# Reading a nanobody interface on a DUF3152 domain, one mutant at a time

The target is a DUF3152 domain-containing protein from Actinomycetota, and the sequence shown may be one domain of it.

Target: MKSSGKFDNTTLNLNAAGSSGTLRTYTVRTETSSGLDANKVAAQIAAVLNDPRSWTGKGSVRFALVAEPAKASFTITLASPVTAAKSCAITSGTCLVGTEVVLDALAWKNTAATYGSDAAGWQSYLVNHGVGTALGKKPANCAKAGKPAPVMMAQQATLGGCAANAWPYP

Starting nanobody, numbered sequentially along the chain: QVQLVESGGGLVQAGGSLRLSCAASGSISSILDMGWYRQAPGKQRDFLAVIYWNGDTLYADSVKGRFTISRDNAKNTAYLQMNSLKVEDTAVYYCAAAFDSDPDRQYWGQGTQVTVSS

This is the structural model for those sequences.
Amino acid sequence: MKSSGKFDNTTLNLNAAGSSGTLRTYTVRTETSSGLDANKVAAQIAAVLNDPRSWTGKGSVRFALVAEPAKASFTITLASPVTAAKSCAITSGTCLVGTEVVLDALAWKNTAATYGSDAAGWQSYLVNHGVGTALGKKPANCAKAGKPAPVMMAQQATLGGCAANAWPYP
Amino acid sequence: QVQLVESGGGLVQAGGSLRLSCAASGSISSILDMGWYRQAPGKQRDFLAVIYWNGDTLYADSVKGRFTISRDNAKNTAYLQMNSLKVEDTAVYYCAAAFDSDPDRQYWGQGTQVTVSS
Repeated sequence: MKSSGKFDNTTLNLNAAGSSGTLRTYTVRTETSSGLDANKVAAQIAAVLNDPRSWTGKGSVRFALVAEPAKASFTITLASPVTAAKSCAITSGTCLVGTEVVLDALAWKNTAATYGSDAAGWQSYLVNHGVGTALGKKPANCAKAGKPAPVMMAQQATLGGCAANAWPYP
Repeated sequence: QVQLVESGGGLVQAGGSLRLSCAASGSISSILDMGWYRQAPGKQRDFLAVIYWNGDTLYADSVKGRFTISRDNAKNTAYLQMNSLKVEDTAVYYCAAAFDSDPDRQYWGQGTQVTVSS
């Protein structure tokens, strides 16, 4: 995947689910060389963040997608590996740089072996883990074999005996 | 505390080779990814290579075919084999790594100087 250093921003505005919790506005952009459609990815990310299993599921936070970067409190950026590597190590497929959640676009396209054929699950993990870092959530480990892995656990290499899990509140 | 230490830098003639090492030590968990970067005076830091947890590698176009990254997980060490060195490869070379227990933080070494003379 080439590094263009140029980005397409979503043109979508999508309301937060529910009425309780701190409202966090965000926008989504994709590096032009990634072959990802910014609106298609943004719609998928919004579906993940509005899912009751996501961070919004306990009523403390809500997420609204905005098309205008100036109105966003944080940005989710899908970047090529080379562009992402300039800012951060690409370990879980995510990193946080200031108010920017960087998702590795190659990781987005290539499901980790720990998720088998579950591409949607893997992509949901990347979103929830990456956004979790923007919310100040701390790293976690597998606490008990056979249970869902914490979403803040790195899940690309091993699950420590846990089951793959994309959700803060499964 | 995690520490990354680069070694193997020095002075080499153009066309020569060097092998850099980056050893991780301290209270470390399993290494997810390790990478190499360089910074020449007055320039921004450039990405060179990364080796992922699964052994996959990625190279910047400027070094592809000349540089080879590898890792030894038992020693918590990454290597950068640099062949066919050019004067423009002169820089401070930095190692970076991410660890399983803190996957969203990138750790950096202090750097090692590589000088390629004509």

All structures and binding outcomes below were computed from predicted interfaces; none has been measured in the laboratory.

## The CDR3 loop

The first mutant carried A to Y at position 98, in CDR3. The change was predicted to be detrimental to binding, so the starting nanobody stayed the working design. A98 had made no steady contact with the target. Y98 did reach the target's I90 and T91, but elsewhere in CDR3 the binder's D104 lost its hydrogen bond to the target's T94. The bulky ring may have cost more than its new contacts returned.

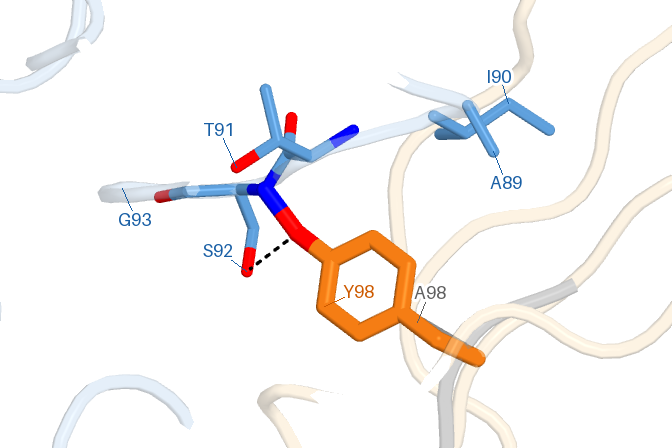
Close-up of A to Y at position 98, with the old side chain in gray, the new one in orange and target residues including I90 and T91 in blue. The close-ups each come from a single predicted structure, whose polar contacts are dashed; the text follows the consensus of the predictions, so the two can differ.

The next mutant had D to V at position 100, also in CDR3. Its affinity was estimated to be higher than the working design's, and V100 was carried forward. Both side chains only grazed the target's A154 and T158, and the binder's Q106 even lost a hydrogen bond to the backbone of A89. The contacts therefore don't account for the gain. One possibility is that an uncharged side chain sat more easily beside A154 than a charged one.

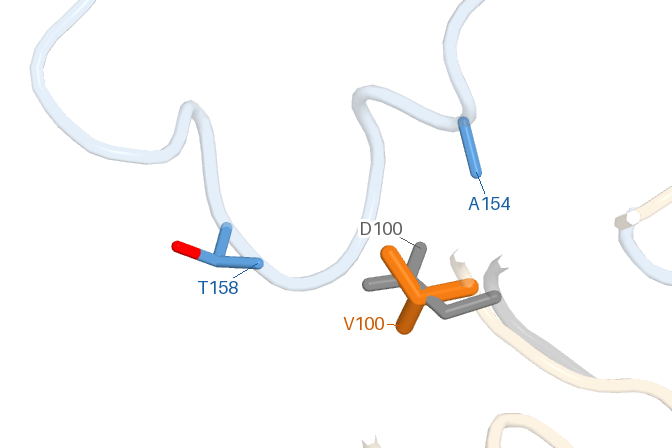
Close-up of D to V at position 100, near the target's A154 and T158.

At position 104 in CDR3, D was then changed to Y. The consequence was a large predicted weakening of binding, and D104 was kept. In the working design, D104 hydrogen-bonded to the target's T94 and H129 and lay against H129 and T133. Y104 could not be placed reliably, so none of those contacts could be counted on. Tyrosine is much larger than aspartate and lacks its negative charge, which probably suited this polar pocket poorly.

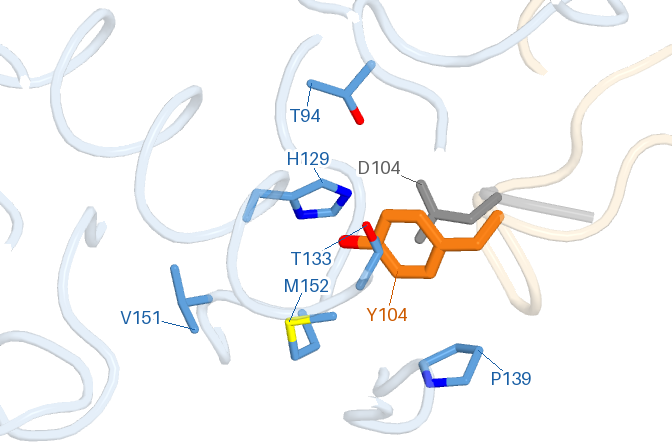
Close-up of D to Y at position 104, with the target's T94, H129 and T133 among the residues drawn.

## CDR2 and the loops beside it

The following mutant had W to Y at position 53, in CDR2. Its predicted binding strength seemed far lower than the working design's, and W53 stayed. The tryptophan had covered the target's Q156 and A157; the tyrosine kept only A157. The whole pose also shifted, and the binder's A96 and Q106 both came away from I90. The smaller ring may have anchored this edge less well, though the shift makes the loss hard to pin on one contact.

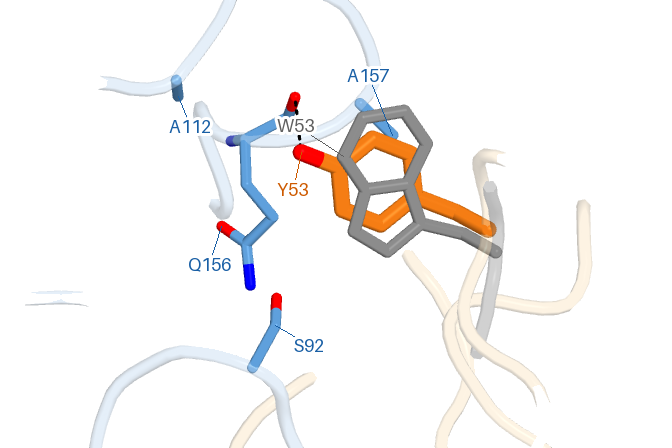
Close-up of W to Y at position 53, with the target's Q156 and A157 among the residues drawn.

Three changes came together next: V to W at position 50 and W to T at position 53, both in CDR2, and A to Y at position 96 in CDR3. The combination was predicted to be strongly detrimental to binding and was dropped. V50 and A96 had rested on the target's I90, and W53 on Q156 and A157. None of the three replacements settled into a dependable position. Two large rings in place of small side chains may have crowded I90, but the trial can't separate the three effects.

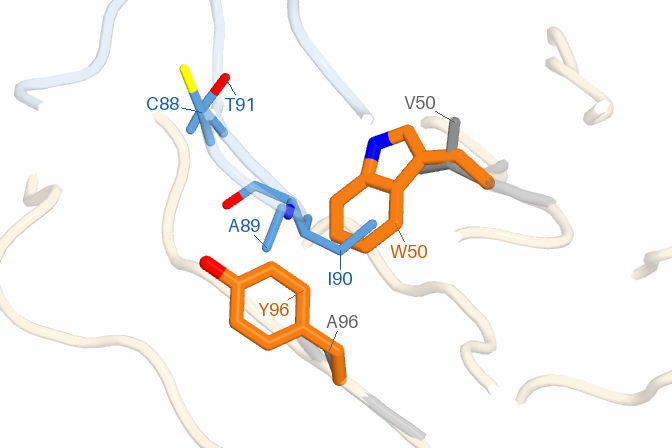
Close-up of V to W at position 50 and A to Y at position 96, laid onto the earlier design's pose, with the target's I90 among the residues drawn.

Another triple mutant combined L to M at position 32 in CDR1 with V to M at position 100 and D to E at position 104 in CDR3. Its affinity was estimated to be far lower than the working design's, so all three positions stayed as they were. M32 kept Q156 and added S92, and M100 gained A157. E104, however, held only the hydrogen bond to H129, losing the one to T94 and the packing against H129 and T133. Glutamate has the same charge as aspartate but is longer, which may have spoiled the fit; the blame can't be assigned with certainty.

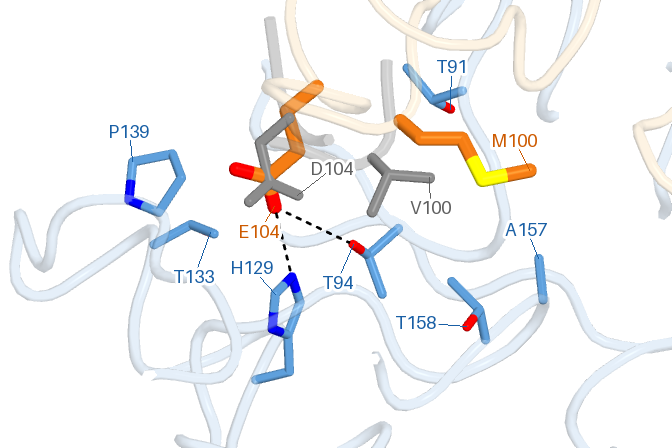
Close-up of V to M at position 100 and D to E at position 104, with the target's T94, H129, T133 and A157 among the residues drawn.

The next mutant had Y to R at position 52, in CDR2. The consequence was strengthened binding, by prediction, and R52 joined the working design. Y52 had made only slight contact with the target's P81. R52 hydrogen-bonded to the backbone of T91 and formed a salt bridge with D104 of the target, a different residue from the binder's own D104. Pairing a positive side chain with a negative one is a likely source of the gain.

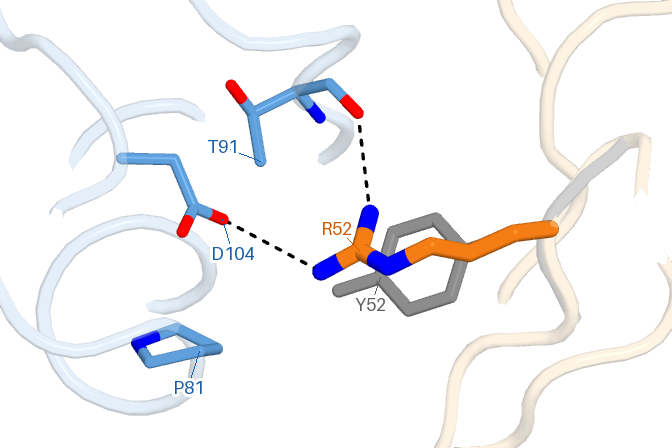
Close-up of Y to R at position 52, with the target's P81, T91 and D104.

The mutant after that made three changes: G to A at position 35 in CDR1, W to Y at position 53 in CDR2, and Q to R at position 106 in CDR3. Its predicted binding strength seemed higher than the working design's, and all three were carried forward. A35 lay more firmly against I90 than G35 had. Y53 kept Q156 and A157, reached S92 and hydrogen-bonded to the backbone of Q156. R106 reproduced the contacts of Q106 with A89 and I90, while D33 gained a hydrogen bond to the backbone of S92. The same W to Y change had looked poor alone, before R52 was present, so its effect appears to depend on its surroundings. No single change can take the credit.

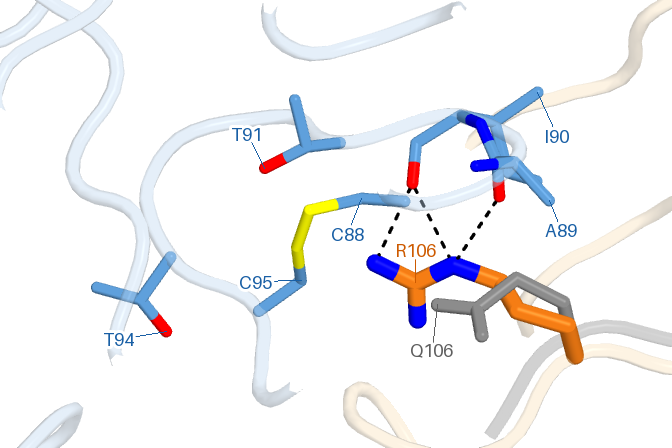
Close-up of Q to R at position 106, with the target's A89 and I90 among the residues drawn.

## Position 53 and the CDR1 side chain at 32

Position 53 was changed again, from Y to N. This was predicted to be detrimental to binding, and Y53 stayed. N53 touched only A157, giving up S92, Q156 and the hydrogen bond to the Q156 backbone. L32 picked up S92, but that evidently did not compensate. Asparagine is smaller and has no ring to spread over this surface, a plausible reason for the loss.

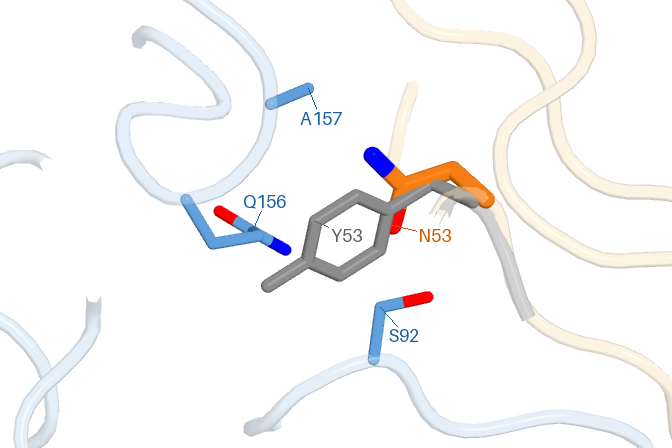
Close-up of Y to N at position 53, with the target's S92, Q156 and A157.

In CDR1, L was changed to F at position 32. The mutant's affinity was estimated to be close to the working design's, and L32 was retained. F32 covered S92, A154, Q156 and A157, where L32 had covered only Q156. V100 also gained A157, and D102 gained P139. The contacts don't explain why this wider coverage brought no predicted benefit.

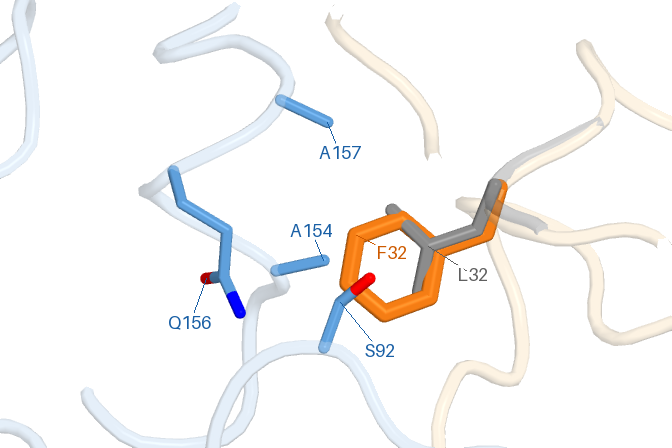
Close-up of L to F at position 32, with the target's S92, A154, Q156 and A157.

The same position was then changed from L to N. The consequence was much weaker binding, again by prediction, and the change was not kept. N32 made only slight contact with S92, Q156 and A157. Nearby, D33 lost its hydrogen bonds to S92, and Y53 lost its packing there. A small polar side chain probably gave up the greasy contact that leucine supplied.

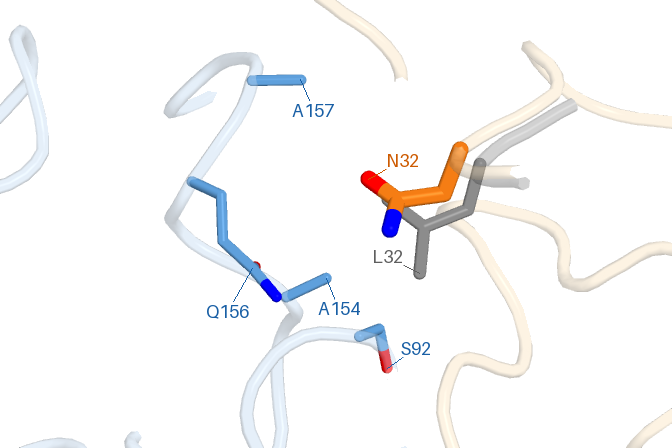
Close-up of L to N at position 32, with the target's S92, A154, Q156 and A157.

The next mutant combined L to F at position 32 in CDR1 with R to E at position 52 and Y to F at position 59 in CDR2. Its predicted binding strength seemed far lower than the working design's, and it was set aside. F32 again spread over S92, Q156 and A157, and F59 brushed V82 just as Y59 had. E52 hydrogen-bonded to T91 but placed a negative charge near the target's D104, where R52 had made a salt bridge. That repulsion is the likeliest cause, since F32 alone had been neutral, though R to E was not tested by itself.

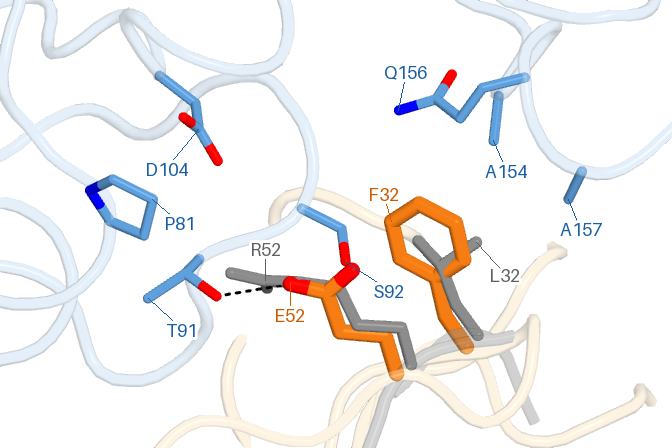
Close-up of L to F at position 32 and R to E at position 52, with the target's T91, S92, D104, Q156 and A157 among the residues drawn.

## The CDR2 edge, from 53 to 58

Position 53 was next changed from Y to M. The change was predicted to be detrimental to binding, and Y53 remained. M53 kept A157 but lost S92, Q156 and the hydrogen bond to the Q156 backbone; F47 gained contact with V82. Methionine is greasy, but it has neither tyrosine's ring nor its hydroxyl, so greasiness alone was probably not enough here.

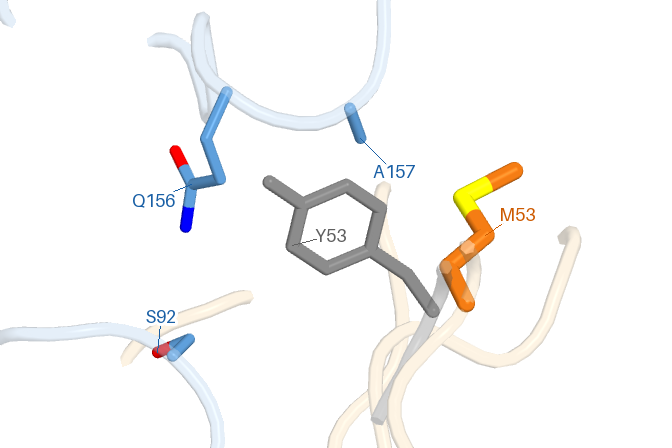
Close-up of Y to M at position 53, with the target's S92, Q156 and A157.

Further along CDR2, L was changed to H at position 58. The mutant's affinity was estimated to be close to the working design's, and L58 was kept. H58 still rested on P81 but let go of V82. F47 took up contact with V82, and D33 lay against S92, which may have offset the loss.

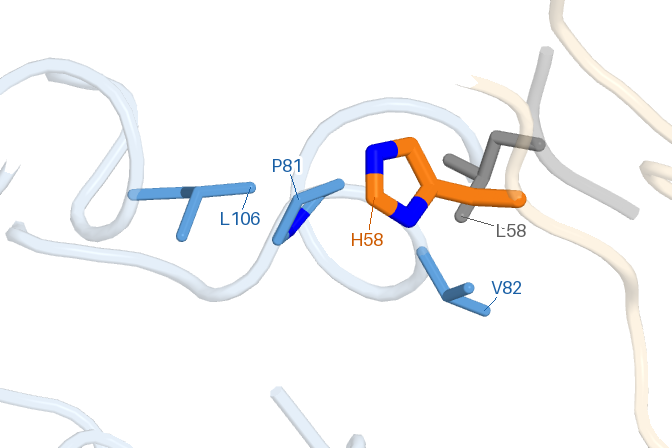
Close-up of L to H at position 58, with the target's P81 and V82 among the residues drawn.

Position 53 was then changed from Y to E. The consequence was weakened binding, as modelled, and Y53 stayed. E53 touched only A157, and D33 also lost its hydrogen bond to the backbone of S92. A charged side chain without a ring was probably a poor substitute for tyrosine on this surface.

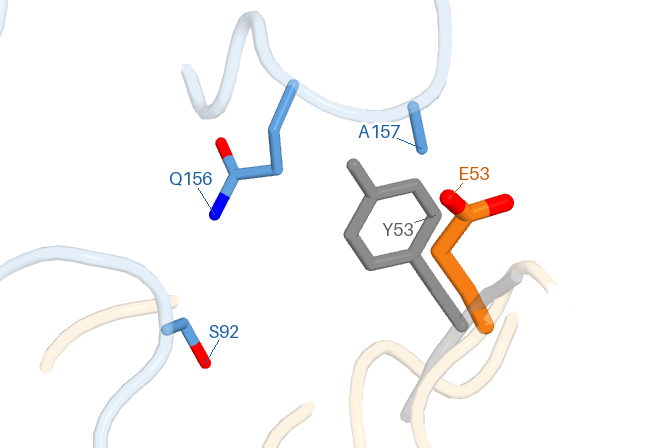
Close-up of Y to E at position 53, with the target's S92, Q156 and A157.

The last mutant joined Y to H at position 53 in CDR2 with S to R at position 101 and D to E at position 104 in CDR3. Its predicted binding strength seemed far lower than the working design's, which stayed unchanged. H53 kept Q156 and A157 but lost S92 and the backbone hydrogen bond. R101 grazed P139 and N141 as S101 had. E104 held its hydrogen bond to H129 and its contact with T133 but no longer packed against H129. D33 and A35 also lost contacts, with S92 and I90. The longer glutamate may again have fitted less well, but the three effects can't be separated.

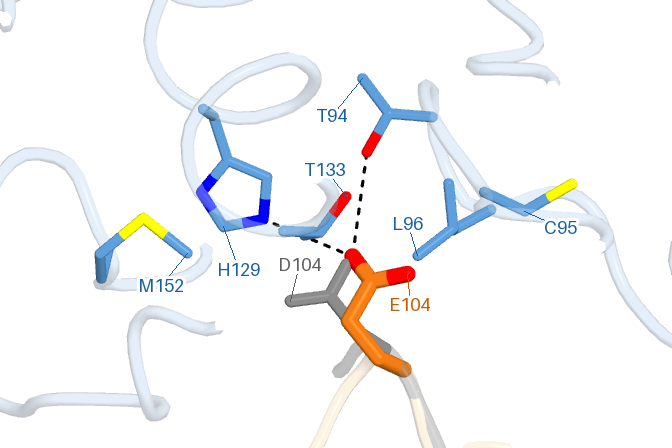
Close-up of D to E at position 104, with the target's H129 and T133 among the residues drawn.

## The design that emerged

The best design by prediction carried V100, R52, A35, Y53 and R106, and its computed binding was far better than the starting nanobody's.

Final design: QVQLVESGGGLVQAGGSLRLSCAASGSISSILDMAWYRQAPGKQRDFLAVIRYNGDTLYADSVKGRFTISRDNAKNTAYLQMNSLKVEDTAVYYCAAAFVSDPDRRYWGQGTQVTVSS

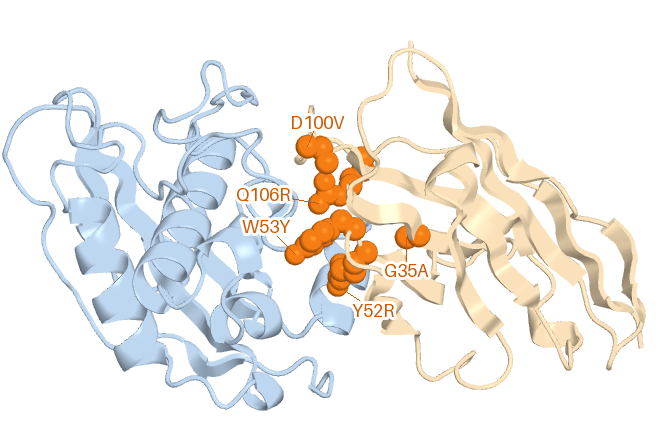
The whole final complex, with the target in pale blue, the binder in pale orange and the side chains that differ from the start as orange spheres.

## What this target wants from a binder

The predictions favor a short, negatively charged side chain at binder position 104, facing the target's H129 and T133. Tyrosine fared far worse there, and glutamate appeared only in combinations that did badly. At position 52 they favor a positive side chain that can pair with the target's D104; a negative one is best avoided, though it was tried only alongside other changes.

Position 53 favors an aromatic ring that can also hydrogen-bond, covering S92, Q156 and A157. With R52 in place, N, M and E all fell short of tyrosine, but in the original setting tryptophan was preferred. Position 32 favors a greasy side chain: leucine and phenylalanine were equivalent, and asparagine was poor. Position 58 tolerated either leucine or histidine.

At position 100, valine was preferred to aspartate, and at 98 a small alanine to a bulky tyrosine. A35 and R106, both next to I90, belong to the favored design, but their separate contributions remain unknown.